Engineer: The surface this minibinder covers on its target, MLP-like protein 43 from Arabidopsis thaliana, is mostly beta strands, with charged side chains set among hydrophobic ones.

The target sequence is: AEASSLVGKLETEVEIKASAKKFHHMFTERPHHVSKATPDKIHGCELHEGDWGKVGSIVIWKYVHDGKLTVGKNKIEAVDPEKNLITFKVLEGDLMNEYKSFAFTLQVTPKQGESGSIAHWHLEYEKISEEVAHPETLLQFCVEISKEIDEHLLAEE

The starting binder is: SNGSGSGGESRREREERRRKLQAIFKVMFELYSLAMKNGGRLTEERVEEFLKFLRENVPPELYEEMKRRLEADPSLETLFELSDLAQEFQ

The two are predicted to dock like this:
Amino acid sequence: AEASSLVGKLETEVEIKASAKKFHHMFTERPHHVSKATPDKIHGCELHEGDWGKVGSIVIWKYVHDGKLTVGKNKIEAVDPEKNLITFKVLEGDLMNEYKSFAFTLQVTPKQGESGSIAHWHLEYEKISEEVAHPETLLQFCVEISKEIDEHLLAEE
Amino acid sequence: SNGSGSGGESRREREERRRKLQAIFKVMFELYSLAMKNGGRLTEERVEEFLKFLRENVPPELYEEMKRRLEADPSLETLFELSDLAQEFQ
């Protein structure tokens, strides 16, 4: 009962103008360029082990959350180019002070019958205790970077 | 398939650059962790160890700039800047 109350999922959808493939590609093939789109939020992405976009590879995300500079060592847990999906599972970083497990999944789908796409974010996690808040500010962070990445991709055209 | 770089770079050169960058990033992650555990800053000992590593692993021009920044402010913010410099310079 208490363990089940600690397990959670938050999700949201963000309307974007970029194509689903192009938005997904930003996270799979060139995540080290995300900082150009969101310089005050994501400071960079470093390839720690493996290759960009390859399941099992390890990346370091450098970012600002809740006013603090931080890092997260993440494993690329899943990539599906056909579904424009990628999952980052957190291995190390400040989030692990509050969460026993944490994963970010992005999936991007084209809008039906019109241009543009929908970025679906979901965060799956287990809190270390009832005192830990659900990660709503981190979900909002995903929304905000999605809008900034979208604007950046449009400007590159 | 296995990481192909930009055109004009040989397979051997790409692998050396990749290895070098990954070695630098592995060291830097340890330093990010140490800084985060020490109030967002590196101790003098860690700065000296990192500078020794950098001298052997980055070109002299880059080393001198990284040294200047790190000695002025051995903070997590500076480490992020150094990581970006290493990635862009190479």
């Amino acid at each position: 009962a208490e363990a089940s109350s600690l397990v959670g999922k938050l999700e949201t959808e963000v309307e974007i103008k970029a194509s689903a493939k192009k938005f997904h590609h930003m996270f799979t093939e060139r995540p080290h360029h995300v900082s150009k789109a969101t310089p005050d939020k994501i400071h960079g992405c470093e390839l720690h082990e493996g290759d960009w976009g390859k399941v099992g590879s390890i990346v370091i995300w450098k970012y600002v959350h809740d006013g603090k500079l931080t890092v997260g060592k993440n494993k690329i847990e899943a990539v599906d180019p056909e579904k424009n999906l990628i999952t980052f599972k957190v291995l190390e970083g400040d989030l692990m002070n509050e969460y026993k497990s944490f994963a970010f999944t992005l999936q991007v789908t084209p809008k039906q019958g019109e241009s543009g796409s929908i970025a679906h974010w979901h965060l799956e996690y287990e809190k270390i205790s009832e005192e830990v808040a659900h990660p709503e500010t981190l979900l909002q962070f995903c929304v905000e970077i999605s809008k900034e990445i979208d604007e950046h991709l449009l400007a590159e055209e | 398939s296995n990481g192909s770089g930009s055109g004009g770079e040989s397979r051997r050169e790409r692998e050396e650059r990749r290895r070098k960058l990954q070695a630098i990033f592995k060291v830097m992650f340890e330093l990010y962790s140490l800084a985060m555990k020490n109030g967002g800053r590196l101790t003098e000992e860690r700065v000296e160890e990192f500078l020794k590593f950098l001298r052997e692993n980055v070109p002299p021009e880059l080393y001198e700039e990284m040294k200047r920044r790190l000695e002025a402010d051995p903070s997590l913010e500076t480490l992020f800047e150094l990581s970006d410099l290493a990635q862009e310079f190479q």

How do they meet?

Analyst: Through the binder's first and fourth helices. Every structure and binding outcome here comes from computation rather than experiment. Each design is made from, and compared with, the best so far, the incumbent.

Engineer: Does mutating the binder's glycine 3 to asparagine and phenylalanine 80 to glutamate make it stick better?

Analyst: No, predicted binding is far worse, and no reliable pose emerges. Gly3 sits in a loop without lasting target contact, while Phe80, on the fourth helix, nestles among the target's His43, Lys62, Leu69 and Val71. Putting a carboxylate on that partly hydrophobic patch is the likelier cause, though the mutations are not separated.

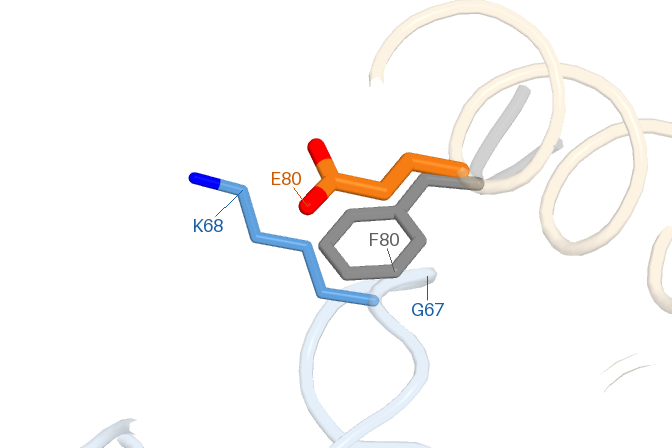
Phenylalanine 80 to glutamate, with the old binder overlaid on the new pose, the old side chain gray, the new one orange, and target residues Gly67 and Lys68 blue. Here and below, any dashes link polar atoms that lie close in one sampled model; the discussion ignores those that don't recur across predictions.

Engineer: Does phenylalanine 25 to tyrosine weaken or strengthen the grip?

Analyst: It weakens the predicted grip. This first-helix ring still rests against target Glu46 and now reaches Leu47. However, binder Arg18 loses its hydrogen bond to the target's Gly50 backbone, and binder Phe29 and Phe80 lose target Val71 and His43, respectively. Accommodating the hydroxyl may shift the interface.

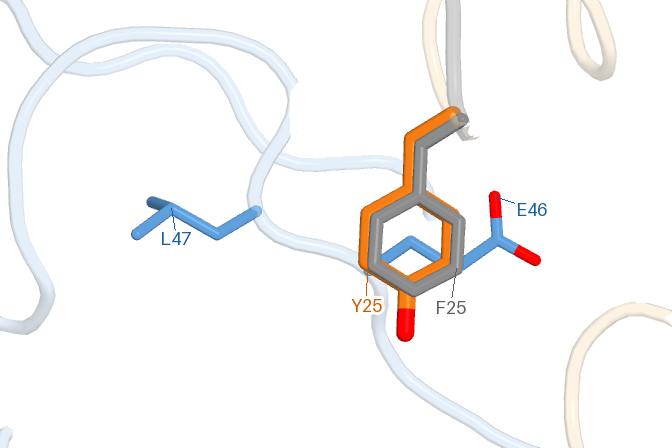
Phenylalanine 25 to tyrosine, with target Glu46 and Leu47.

Engineer: What is the expected outcome of phenylalanine 29 to methionine with glutamate 77 to methionine?

Analyst: Likely impaired relative to the incumbent. On the first helix, Phe29 spans the target's Ile60, Val71, Lys73 and Glu92, whereas methionine keeps only Ile60 and Val71. On the fourth, Met77 retains target Leu69 and adds His43. Binder Arg18 again loses its hydrogen bond. Giving up the broad ring may outweigh the gains, but either mutation could be responsible.

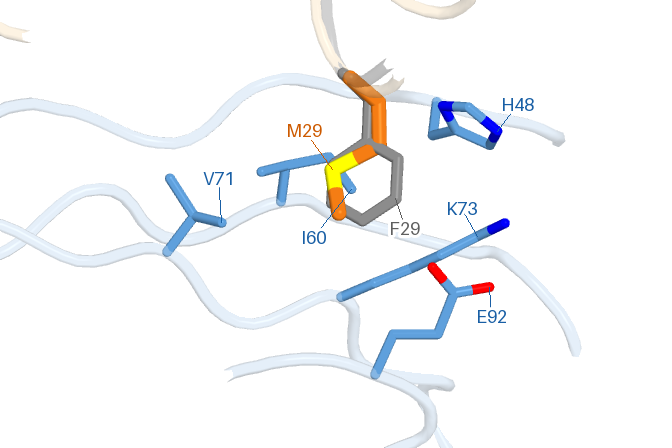
Phenylalanine 29 to methionine, with target Ile60, Val71, Lys73 and Glu92.

Engineer: Is phenylalanine 80 to arginine with serine 83 to phenylalanine harmful or helpful?

Analyst: Very harmful, by prediction, leaving no dependable pose. Phe80's ring disappears along with the hydroxyl of its helix neighbour Ser83, which hydrogen-bonds to target Glu46 and Lys62. Phenylalanine cannot make those bonds and may crowd the site.

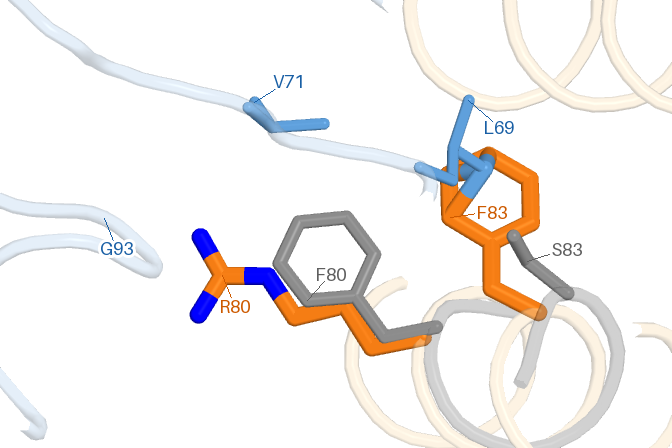
Phenylalanine 80 to arginine and serine 83 to phenylalanine, with the old binder overlaid on the new pose and target Leu69, Val71 and Gly93.

Engineer: Your verdict on phenylalanine 80 to arginine with aspartate 84 to glutamate: help, hindrance or neither?

Analyst: Neither, really: predicted binding is about level, so the incumbent stays. The pose, however, changes. Arg80 forms a salt bridge with target Asp94 and a hydrogen bond to the Leu69 backbone, despite the like charge of nearby Lys68. Binder position 84, also on the fourth helix, switches its salt bridge from target Lys62 to Lys68. These pairings may compensate for the missing ring.

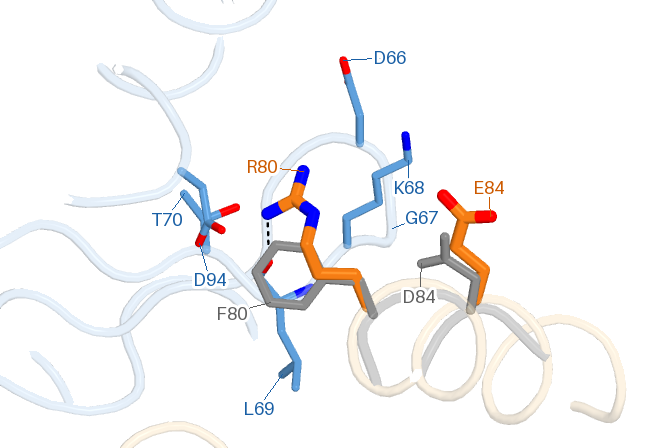
Phenylalanine 80 to arginine and aspartate 84 to glutamate, with the old binder overlaid on the new pose and target Lys68, Leu69 and Asp94.

Engineer: Do glutamine 22 to isoleucine and tyrosine 32 to histidine, both on the first helix, improve binding?

Analyst: No, they make modelled binding worse. Ile22 touches target Leu47 and His48 but cannot keep glutamine's hydrogen bond to the Gly50 backbone. His32 keeps target Val71 and bonds to Asp94, giving up tyrosine's bond to Glu46 and contact with Lys62. Binder Asp84 also loses its salt bridge. The polar losses plausibly matter, though neither mutation is isolated.

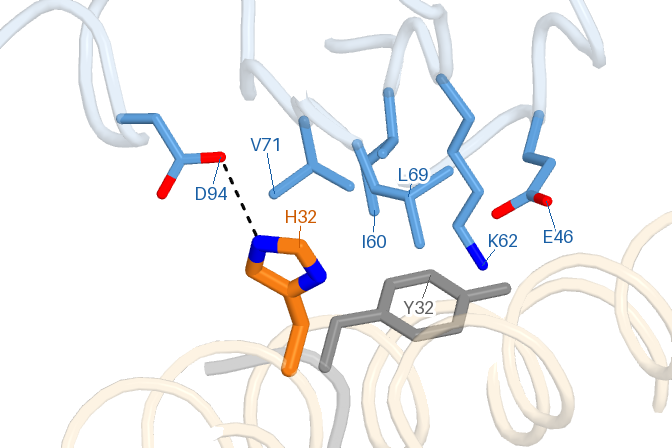
Tyrosine 32 to histidine, with target Glu46, Lys62, Val71 and Asp94.

Engineer: Do glycine 3 to arginine and phenylalanine 80 to tryptophan loosen or tighten the hold?

Analyst: They loosen the predicted hold. Position 3 still makes no steady contact. Trp80 keeps phenylalanine's partners and adds target Tyr63, but binder Tyr32 loses target Val71, and binder Arg18 loses its hydrogen bond. The larger ring may displace the first helix, although the contacts give no clear explanation.

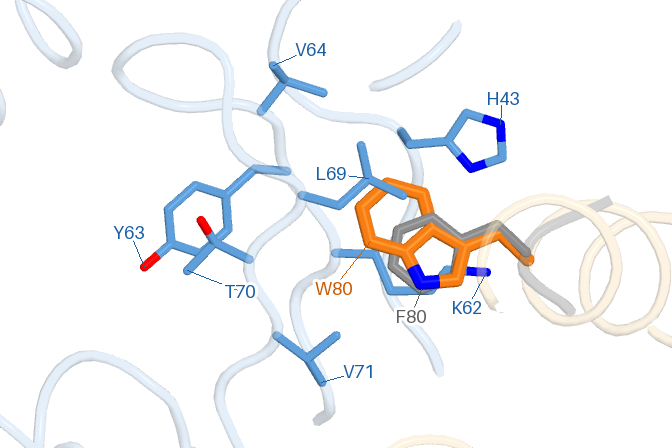
Phenylalanine 80 to tryptophan, with target His43, Lys62, Tyr63, Leu69 and Val71.

Engineer: Report the expected outcome of arginine 18 to tyrosine with serine 83 to tyrosine.

Analyst: Likely severely impaired, with no trustworthy pose. Tyrosine cannot replace the salt bridge from Arg18, on the first helix, to target Asp51. A bulky ring also takes Ser83's place again. Either could unsettle the complex.

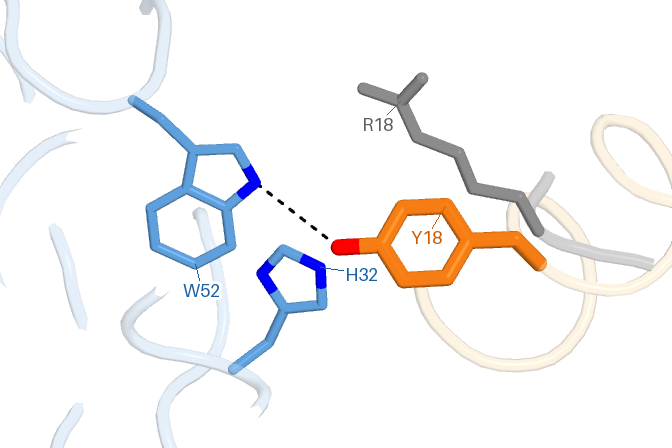
Arginine 18 to tyrosine, with the old binder overlaid on the new pose and target His32 and Trp52.

Engineer: Is glutamine 22 to arginine with aspartate 84 to glutamate harmful or helpful?

Analyst: Helpful, according to the predictions, so this becomes the incumbent. Arg22 keeps the hydrogen bond to the target's Gly50 backbone. Glu84 keeps the salt bridge to target Lys62, though it approaches the like-charged Glu46. Its extra reach may suit that bridge, but the contacts alone do not explain the gain.

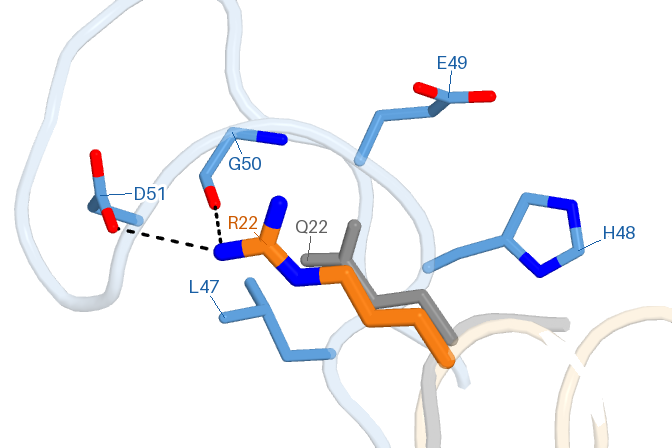
Glutamine 22 to arginine, with target His48, Gly50 and Asp51.

Engineer: Are tyrosine 32 to asparagine and glutamate 84 to leucine a help, a hindrance or neither?

Analyst: A large predicted hindrance, and the pose becomes uncertain. Asparagine lacks the ring that lies across target Glu46, Lys62 and Val71, and leucine has no charge to pair with Lys62. Both mutations withdraw partners from the same lysine, which may compound the damage.

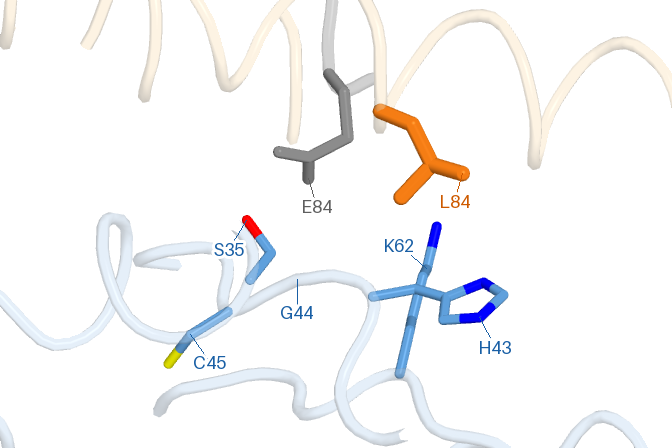
Glutamate 84 to leucine, with target Ser35, His43 and Lys62.

Engineer: Does changing arginine 22 back to glutamine make the binder stick better?

Analyst: Yes, it improves predicted binding, giving a new incumbent. Gln22 holds the bond to the target's Gly50 backbone and also leans against His48. Only Glu84 now differs from the start, so it apparently deserves the credit for the earlier gain.

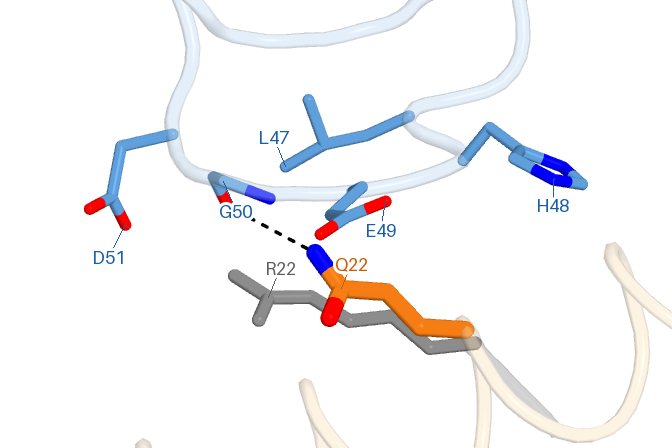
Arginine 22 to glutamine, with target His48, Gly50 and Asp51.

Engineer: Do arginine 18 to lysine and phenylalanine 29 to tyrosine weaken or strengthen the grip?

Analyst: They strengthen the computed grip, and both carry forward. Lys18 keeps the salt bridge to target Asp51, trading the Gly50 bond for contact with Leu47. Tyr29 stays against target Ile60 and Lys73, exchanges Val71 for His48, and hydrogen-bonds to Glu92. Binder Lys26 also gains a bond to the target's His48 backbone. A ring with a polar tip seems suited to this mixed patch, but neither mutation can be credited alone.

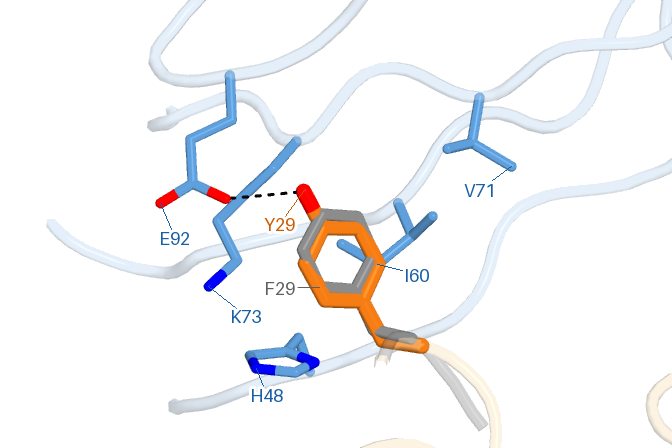
Phenylalanine 29 to tyrosine, with target His48, Ile60, Lys73 and Glu92.

Engineer: What is expected from tyrosine 29 to phenylalanine with phenylalanine 80 to arginine?

Analyst: Binding is likely much impaired relative to the incumbent. The binder shifts, with Phe29 taking over Phe80's patch around target His43, Lys62, Leu69 and Val71. Arg80 again pairs with target Asp94, close to Lys68. That arginine arrangement only matched the starting design earlier, and it probably cannot replace the improved interface.

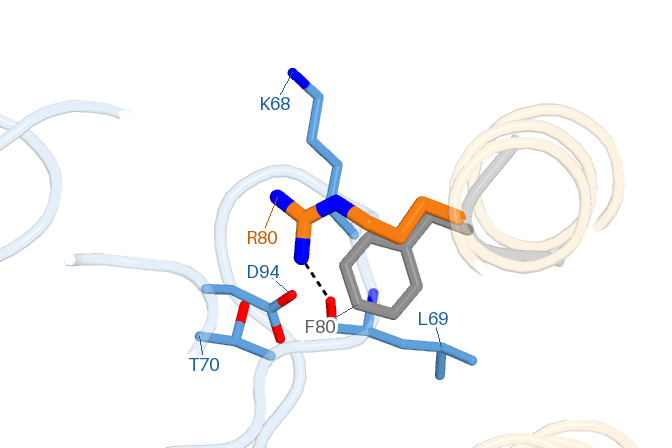
Phenylalanine 80 to arginine, with the old binder overlaid on the new pose and target Lys68, Leu69 and Asp94.

Engineer: Is phenylalanine 80 to tyrosine with glutamate 84 to glutamine harmful or helpful?

Analyst: Strongly harmful, as modelled. Tyr80 keeps target His43 and Lys62 but loses the hydrophobic Leu69 and Val71. Neutral Gln84 gives up the Lys62 salt bridge and merely grazes target Ser35 and His43. Both losses may loosen the fourth helix's hold.

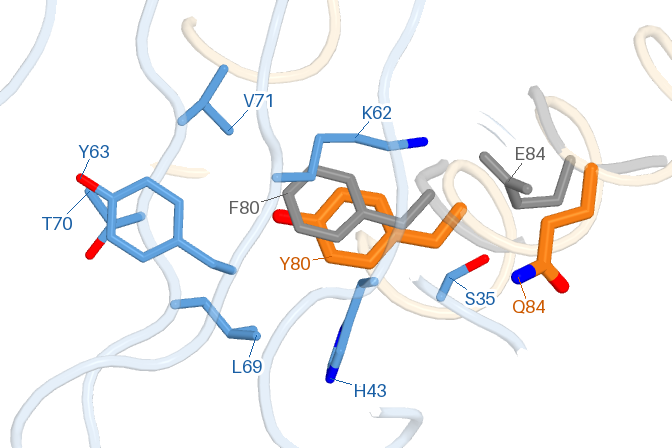
Phenylalanine 80 to tyrosine and glutamate 84 to glutamine, with target Ser35, His43, Lys62, Leu69 and Val71.

Engineer: Which design is best overall?

Analyst: The one carrying arginine 18 to lysine, phenylalanine 29 to tyrosine and aspartate 84 to glutamate. Its predicted binding is far better than the start's, and its interface is confidently modelled.

Its sequence is: SNGSGSGGESRREREERKRKLQAIFKVMYELYSLAMKNGGRLTEERVEEFLKFLRENVPPELYEEMKRRLEADPSLETLFELSELAQEFQ

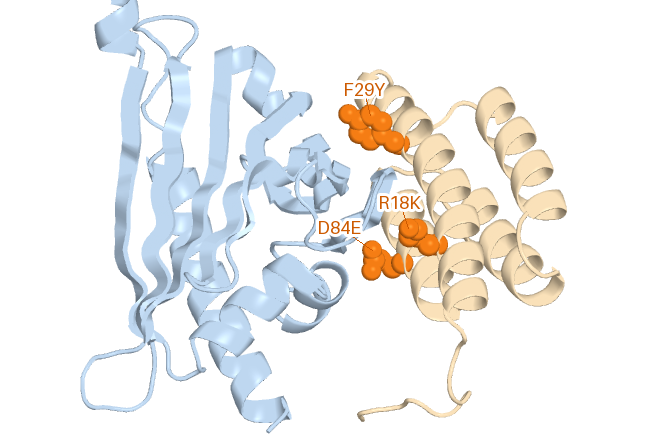
The final complex, with the target pale blue, the binder pale orange and the side chains that differ from the start as orange spheres.

Engineer: What does this target want from a binder?

Analyst: On the first helix, the predictions favor lysine at 18 for target Asp51, glutamine at 22 for the Gly50 backbone, phenylalanine at 25, and tyrosines at 29 and 32 that cover the strands while bonding to target Glu92 and Glu46. On the fourth, they favor phenylalanine at 80 against target Leu69 and Val71, with a small serine at 83 and glutamate at 84 engaging target Lys62. They disfavor tyrosine at 25 and, judging from paired mutations, losing the rings at 29 or 32, adding bulk at 83, removing the charge at 84, or making 80 larger or more polar.